Design review of a minibinder against a pyridoxamine 5'-phosphate oxidase family protein

The target is a pyridoxamine 5'-phosphate oxidase family protein from Actinomycetes.

Target sequence: MTGARLTELGRDEALKLLGSVELGRIVFTEHALPAIRPVNHIVDDEDVIIRSHTGAALTSSVDTVVAYEADDIDPRTHTGWSVIITGIARKVTDEAAIARYERALQPWVDRSMDQVLRIHAEFVTGFTLTGGPRG

Starting binder sequence: DESAFEEFLEAVERYLESGDLSEEEMLRAAEEVFGPYFEDLIREAGGDPERIRQFREIFRAAMQLQFRRLQLAFDDYEDQ

Computed backbone of the complex, before any changes:
């Protein structure tokens, strides 16, 4: 862990980087304890959009405060970024929005999905990593 | 409040570089730096105290996740 430097990301840049990857981790409360699940996402404006499976633990996250983390860090160069957004997860109920999001979210498994969730980025934190003296 | 974020990021750098500061101390410091911002932000958006508490708890868990992912990326450096 030598030579790494962290520089704060602004909101717009953090959201752009978040949208540049398709896999992240949702942090939510399950049975009064933090739970973490990897999921696929897209970013629409200032919202993180995810799909969840029927009956999955993510159903308990609807209408609760959640966080969403994504990163892309190269362990050999110590360069990259990490972003957390924090907001409330809501079920998307508008049929046109659901259809649009389902087309944009490519499932890792070609199976039906139960619901589409939206997390508005109420609070955004993030940083970039540079490789220190050699970077 | 840019200077508070910069000081926090410098503390994260020291933690990643040396491990001298415990993860629990780092998380407590993060809550002190970010806590007032959550309260102001959510209050301005009409949030109640329970929502503020939820933000603090979830953000703390997310920071812990973020620190662990950073540690893993840097600890893999011993694969030579």

All structures and binding outcomes here are computed, and none is measured.

In round 1, the predicted affinity of Ile58Glu/Phe59Tyr/Gln66Met/Leu70Met falls behind the reference, meaning the best binder so far, initially the starting design. On the binder's third helix, Glu58 and Tyr59 hydrogen-bond to target Thr29 and Thr125 but abandon nonpolar contacts, including target Val65 and Ile84. Met66 loses the bond to target Ser82, Met70 trades target Ile73 for Leu6, and the pose shifts. The new bonds may not repay the lost packing.

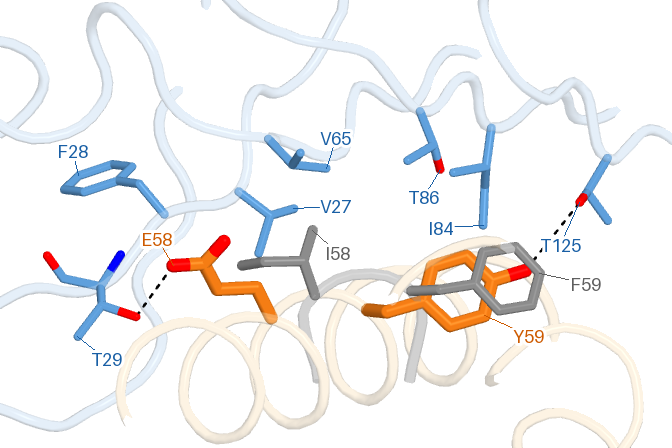
Ile58Glu/Phe59Tyr near target Thr29, Val65, Ile84 and Thr125, with old side chains gray, new ones orange and target residues blue. These views use one predicted model apiece and draw its polar contacts as dashes; the discussion ignores those that don't recur across predictions.

In round 2, calculations indicate that Leu9Ile/Leu41Ile is neutral for binding, and the reference stays. Ile9, on the first helix, keeps target Leu6 and Phe127 while losing Thr7 and Glu8. Ile41, on the second, keeps target Phe123 and adds Glu122. Preserving the hydrophobic partners seems sufficient.

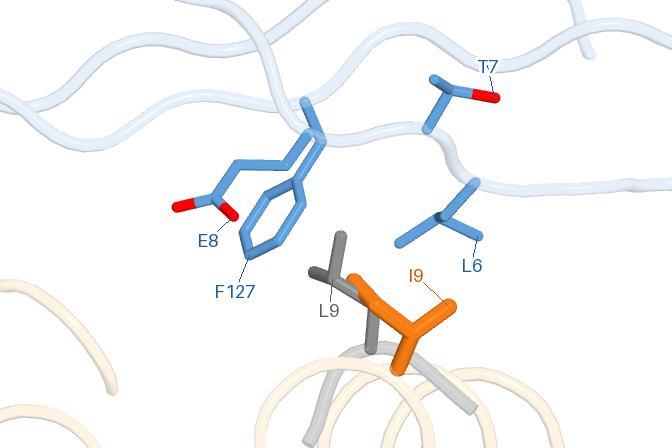
Leu9Ile with target Leu6, Thr7, Glu8 and Phe127.

Under round 3's Leu65Glu/Arg69Lys/Phe74Ile, the predicted interface becomes much weaker, with no reliable placement of the binder. In the reference, binder Leu65 lies against target Arg25 and Ile36, binder Arg69 forms salt bridges with target Glu69 and Asp71, and binder Phe74 meets target His78 and Leu129. A new acid near target Glu69 could be costly, but the edits cannot be separated.

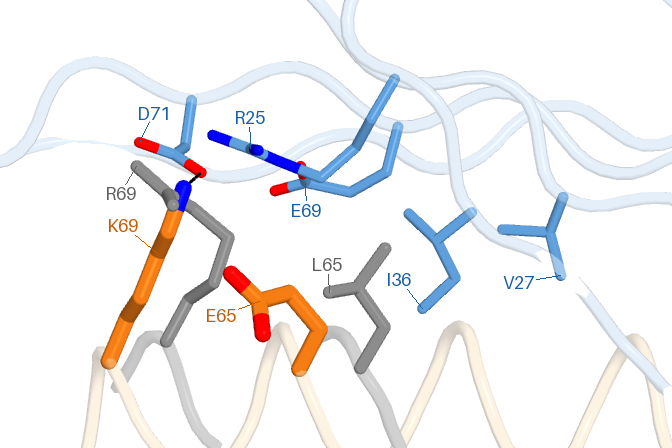
Arg69Lys/Leu65Glu with target Arg25, Ile36, Glu69 and Asp71.

For round 4's Glu17Phe/Phe34Tyr/Leu41Ile/Ile58Met, the model expects binding to rise, and this becomes the reference. Binder Phe17 rests on target Ala4, where glutamate only grazed the target. Tyr34 adds target Thr125 to Phe123, which Ile41 also retains. Flexible Met58 exchanges target Ala67 for Val27 while keeping Phe28, Val65 and Val66. Broader nonpolar coverage is a plausible shared cause.

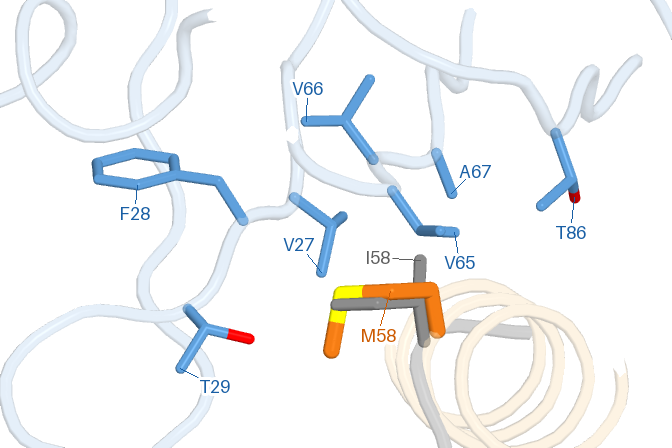
Ile58Met with target Val27, Phe28, Val65, Val66 and Ala67.

In round 5, Phe5Lys/Leu9Thr/Phe38Leu/Met58Leu renders the binder far less potent in the prediction. Lys5 gains a salt bridge to target Glu8 and Leu38 still meets target Phe123, but the smaller, polar Thr9 nearly loses target Leu6. Leu58 gives up target Val65, and binder Phe55 loses target Gly87 and Ile88. Thinner hydrophobic packing may outweigh the charge pair.

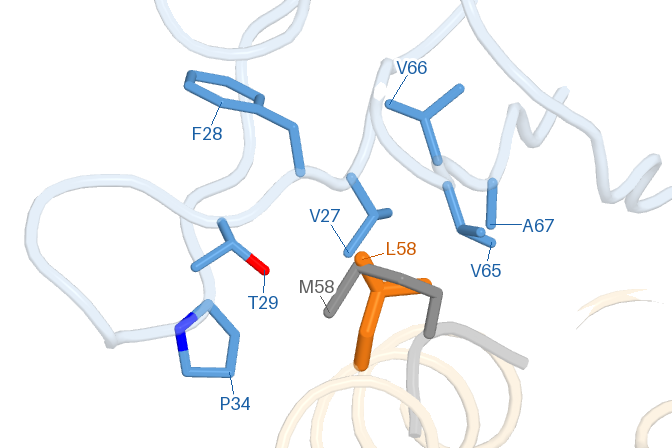
Met58Leu with target Val27, Phe28, Val65 and Ala67.

In round 6, the predicted change in binding for Leu9Ile/Leu65Val/Gln66Met is a decrease. Ile9 adds target Phe127, but the shorter binder Val65 loses target Arg25. Met66 keeps glutamine's neighbors without its hydrogen bond to target Ser82, and binder Arg69 loses its salt bridge to target Glu69. These polar losses may explain the drop.

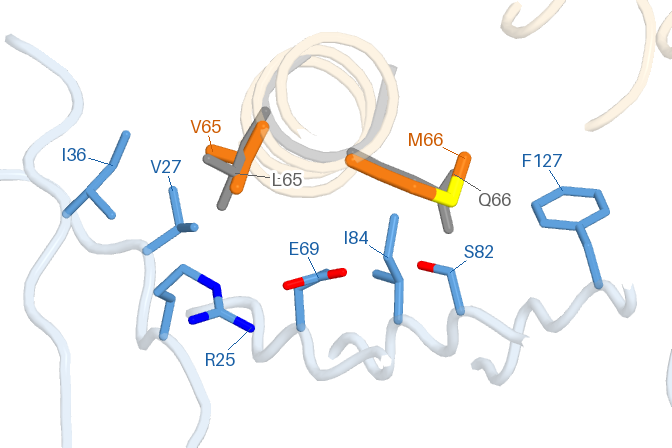
Gln66Met/Leu65Val with target Arg25, Ile36, Ser82, Ile84 and Phe127.

In round 7, the computed affinity of Glu57Gln/Leu65Val comes out about even with the reference, which stays. Binder Gln57 only brushes target Pro34, where glutamate had no stable partner. Binder Val65 again keeps target Ile36 and loses Arg25. A smaller hydrophobic residue seems tolerable here, so it probably does not explain round 6 alone.

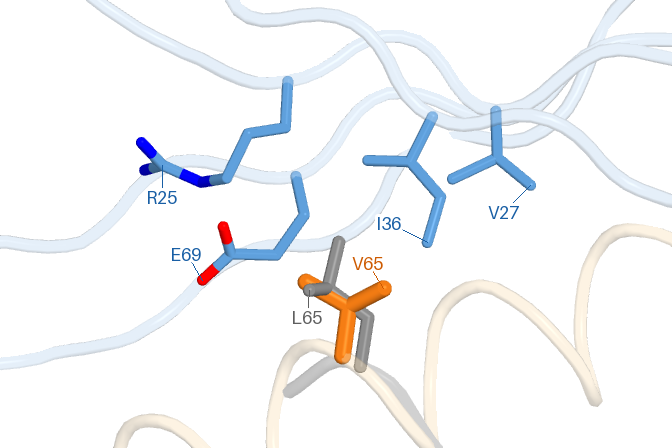
Leu65Val with target Arg25, Val27, Ile36 and Glu69.

In round 8, calculations indicate that Phe38Tyr/Gln54Val/Gln66Gly/Arg69Asn strongly disfavors the complex, leaving its geometry uncertain. Binder positions 38 and 54 previously touched target Phe123 and Val65. Glycine removes the side chain that met target Ser82, Ile84 and Phe127 and can destabilize a helix, while asparagine cannot replace arginine's salt bridges. Any of these could contribute.

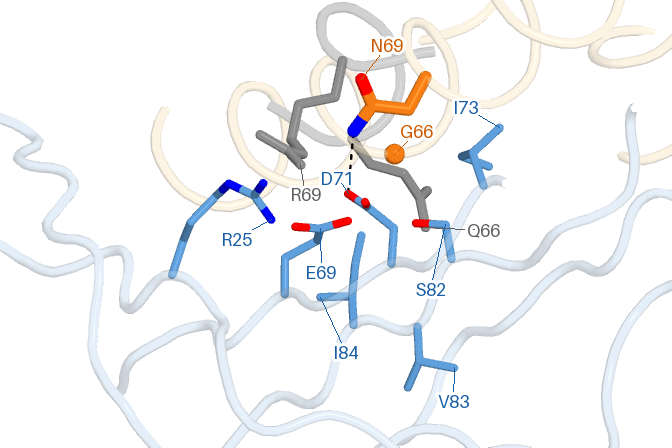
Gln66Gly/Arg69Asn with target Glu69, Asp71, Ser82 and Ile84.

Under round 9's Ile41Met/Phe55Leu, the modelled interface becomes much weaker. Binder Phe55 spanned target Val65, Thr86, Gly87, Ile88 and Glu122, of which leucine reaches only Val65. Met41 moves from target Phe123 to Glu122. The broad aromatic ring appears suited to this stretch of sheet, although both edits give up hydrophobic contact.

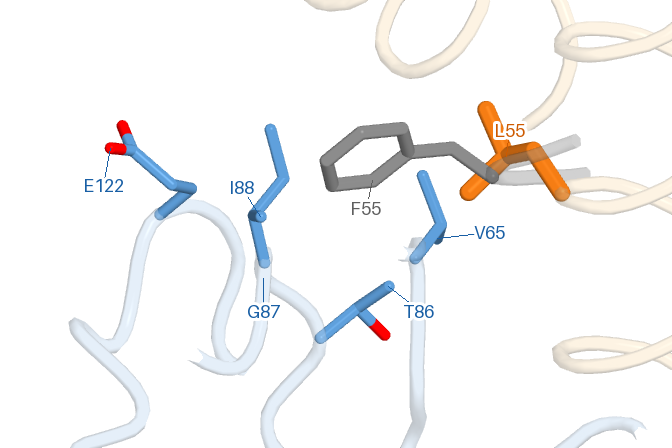
Phe55Leu with target Val65, Thr86, Gly87, Ile88 and Glu122.

For round 10's Ala61Leu/Leu65Gln, the model expects binding to fall. Binder Leu61 settles against target Val27 and Pro34, which alanine scarcely reached. Gln65 keeps target Ile36 and loses Arg25, just as valine did without an evident penalty. Glutamine's polarity or the added bulk at 61 may be responsible, but the contacts do not say.

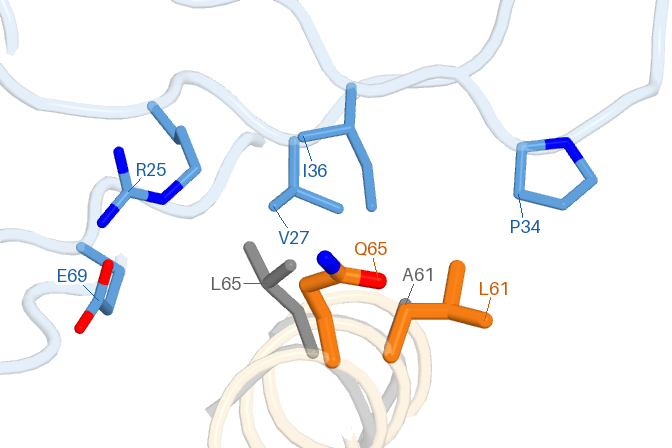
Leu65Gln/Ala61Leu with target Arg25, Val27, Pro34 and Ile36.

In round 11, Gln54Asp/Leu65Lys is predicted to render the binder far less potent, and no dependable pose emerges. Both edits put charge where neutral residues touched hydrophobic ones, binder 54 at target Val65 and binder 65 at target Ile36. Burying charge is costly, and target Arg25 might also repel the lysine.

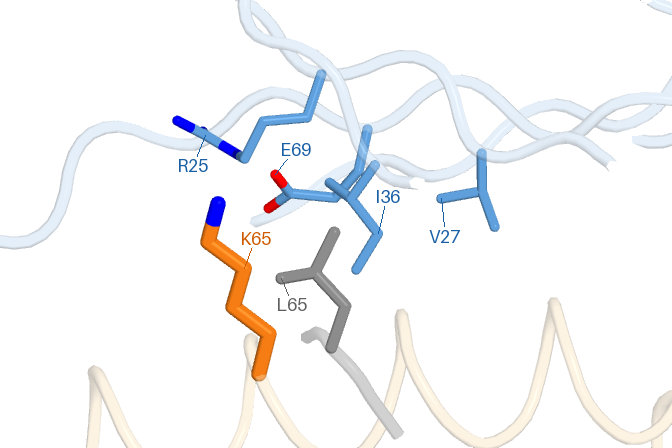
Leu65Lys with target Arg25, Val27, Ile36 and Glu69.

In round 12, the predicted change in binding for Phe38Tyr/Gln54Trp is a large decrease, again without a trustworthy pose. Tyrosine adds a hydroxyl where the binder met target Phe123, and tryptophan adds considerable bulk by target Val65. Crowding is possible at either site. Round 8 also contained Phe38Tyr, but neither round isolates it.

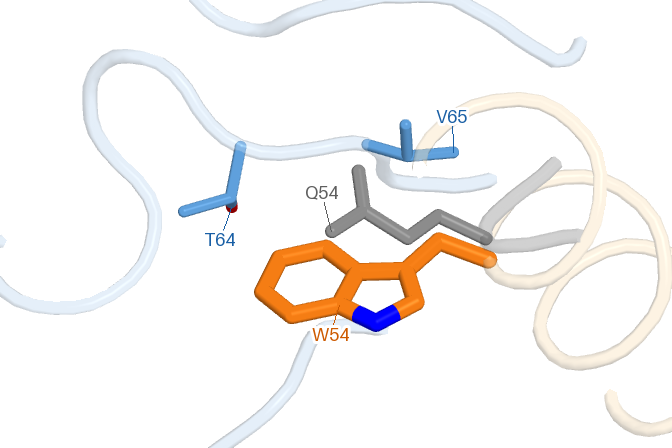
Gln54Trp with target Thr64 and Val65.

In round 13, the predicted affinity of Phe5Lys/Val12Phe/Gln66Met comes out ahead, making it the reference. Lys5 pairs with target Glu8, and the larger Phe12 reaches target Phe127 as well as Leu6. Met66 loses the hydrogen bond to target Ser82 but extends to Val83 and Thr125. Phe5Lys and Gln66Met both appeared in losing variants, so their value may depend on context, perhaps Phe12 filling space around target Phe127.

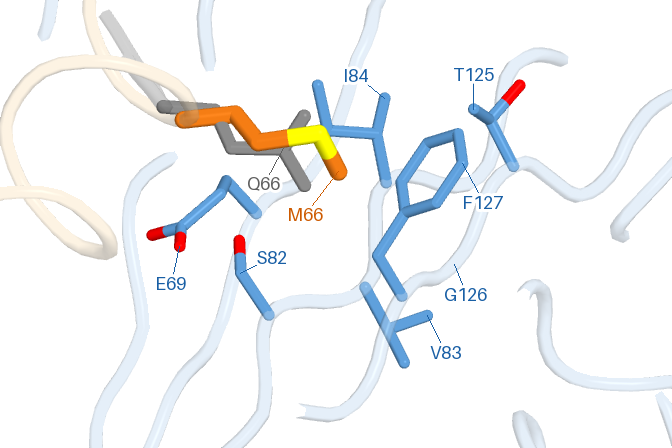
Gln66Met with target Ser82, Val83, Ile84, Thr125 and Phe127.

In round 14, calculations indicate that Leu9Phe/Leu16Glu/Leu65Gln/Phe74Ala strongly disfavors binding. Phe9 adds target Glu8, but the pose shifts and binder Phe12 loses target Phe127. Glu16 leaves target Leu6 to hydrogen-bond with His78, and Gln65 trades target Arg25 and Glu69 for Ile36. Ala74 sheds the ring that met target Ala4, His78 and Leu129. The scattered hydrophobic losses probably add up.

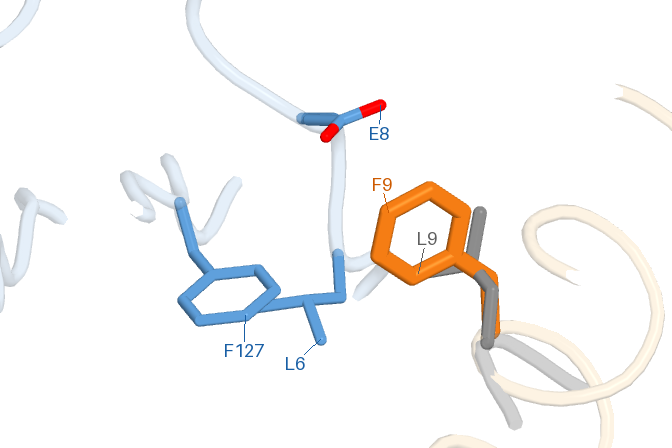
Leu9Phe with target Leu6, Glu8 and Phe127.

Under round 15's Leu65Tyr/Met66Tyr, the predicted interface becomes much weaker. Tyr65 gains a hydrogen bond to target Arg25, but Tyr66 keeps only target Ser82 and Ile84, losing Val83, Thr125 and Phe127. Adjacent rigid rings may follow the sheet less closely than aliphatic chains do.

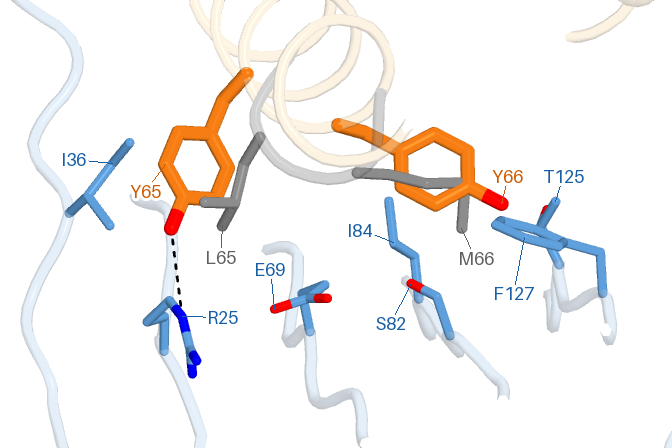
Met66Tyr/Leu65Tyr with target Arg25, Ser82, Ile84 and Phe127.

For round 16's Phe38Met/Leu72Val, the model expects binding to rise, and the reference takes both edits. Met38 keeps phenylalanine's partners, target Thr86 and Phe123, while Val72 drops faint contacts with target Ile73 and Pro75. These contacts do not explain the gain. Elsewhere, binder Tyr34 gains a hydrogen bond to target Glu8, and binder Glu13 one to the target Leu6 backbone, suggesting the helices settle differently.

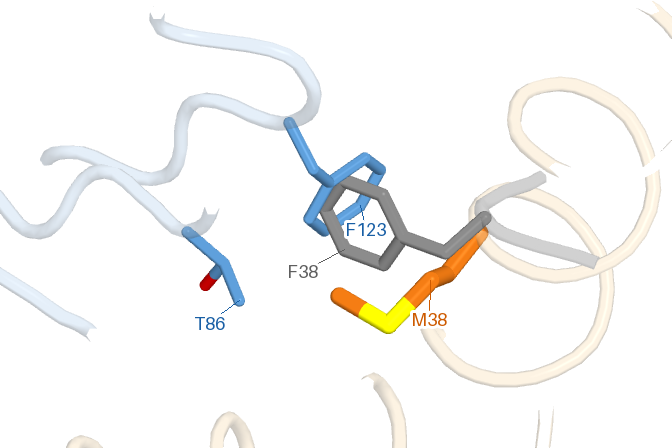
Phe38Met with target Thr86 and Phe123, the old binder laid onto the new pose.

In round 17, Leu9Ile/Phe12Gln/Glu13Asp/Ala62Glu renders the binder far less potent in the model, which cannot place it with confidence. Gln12 removes the ring against target Leu6 and Phe127, and Asp13 shortens the side chain that bonded to the target backbone. Glu62 puts a charge where alanine sat against target Ile84. Each is a plausible cost.

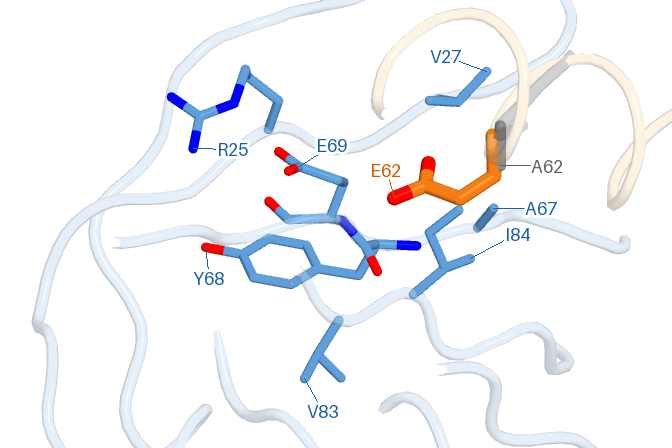
Ala62Glu near target Ala67, Glu69 and Ile84, the variant laid onto the earlier pose.

In round 18, the predicted change in binding for Ile41Met/Ala45Leu/Met66Val/Leu70Ala is a large decrease. Met41 and Leu45 reach target Glu122, the latter only faintly. Val66 loses target Ser82 and Phe127, Ala70 loses target Ile73, and binder Arg69 loses its bridge to target Glu69. Shortening these third-helix side chains probably leaves the interface underfilled.

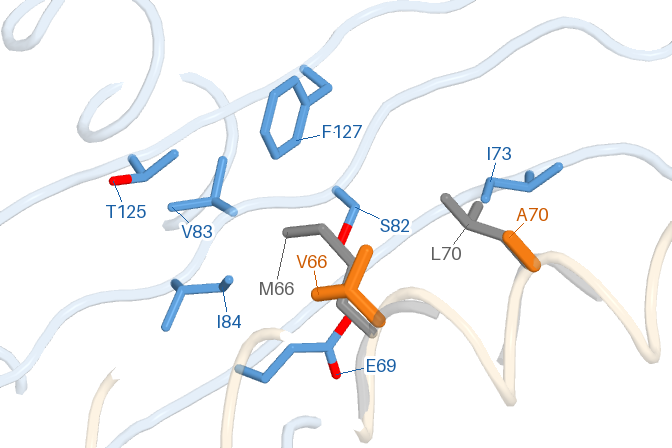
Met66Val/Leu70Ala with target Glu69, Ile73, Ser82, Ile84 and Phe127.

In round 19, the predicted affinity of Leu9Pro/Phe12Lys/Phe55Leu/Ala62Phe comes out far behind, with no credible pose. Proline can break the first helix, and lysine brings charge to target Leu6 and Phe127. Leu55 again removes the ring over target Thr86 and Ile88, while Phe62 may crowd target Ile84. Their individual effects are unresolved.

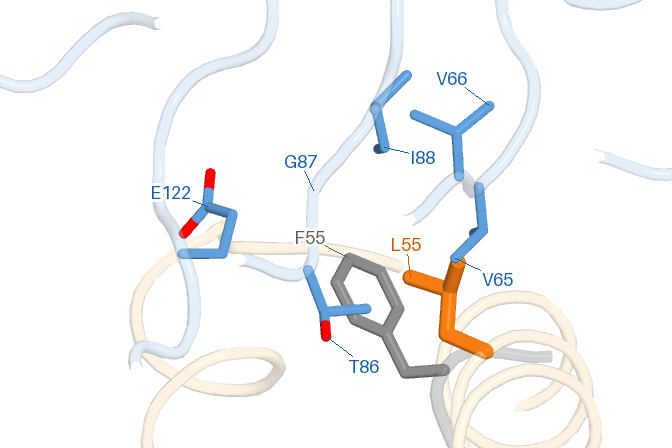
Phe55Leu near target Val65, Thr86 and Ile88, the variant laid onto the earlier pose.

The best design is the reference from round 16, carrying the edits of rounds 4, 13 and 16. It is predicted to bind far better than the start, with a confidently modelled interface.

Final binder sequence: DESAKEEFLEAFERYLFSGDLSEEEMLRAAEEVYGPYMEDIIREAGGDPERIRQFREMFRAAMQLMFRRLQVAFDDYEDQ

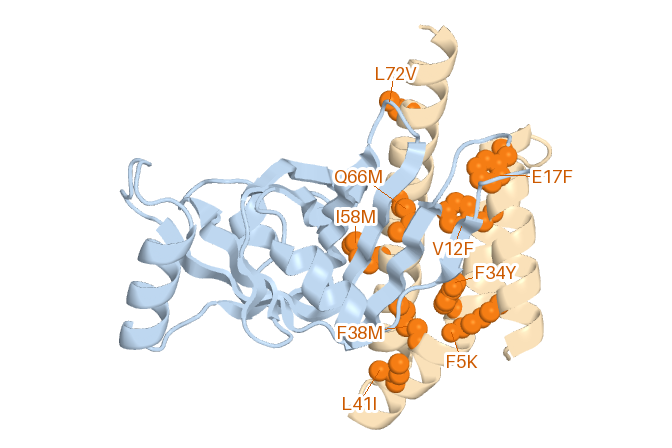
The final complex, with the target pale blue, the binder pale orange and side chains that differ from the start as orange spheres.

The predictions favor broad hydrophobic coverage of the target's sheet, though grouped edits leave individual preferences tentative. On the binder's third helix, they favor aromatic Phe55 over target Val65, Thr86 and Ile88, flexible Met58 by target Val27 and Phe28, small Ala62 against target Ile84, and long Met66 reaching target Phe127. Binder position 65 suits leucine or valine, with Leu70 and Phe74 covering target Ile73 and Leu129. Binder Leu9 and Phe12 cover target Leu6 and Phe127, Phe17 meets target Ala4, and binder Tyr34, Met38, Ile41 and Phe59 surround target Phe123.

The favored polar contacts are binder Arg69 with target Glu69 and Asp71, binder Lys5 and Tyr34 with target Glu8, and binder Glu13 with the target Leu6 backbone. The predictions argue against charge at binder positions 12, 54, 58, 62 and 65, shrinking 55, 66, 70 or 74, bulky rings at 54, 62, 65 or 66, and proline or glycine within the contacting helices. New hydrogen bonds generally do not rescue variants that give up hydrophobic packing.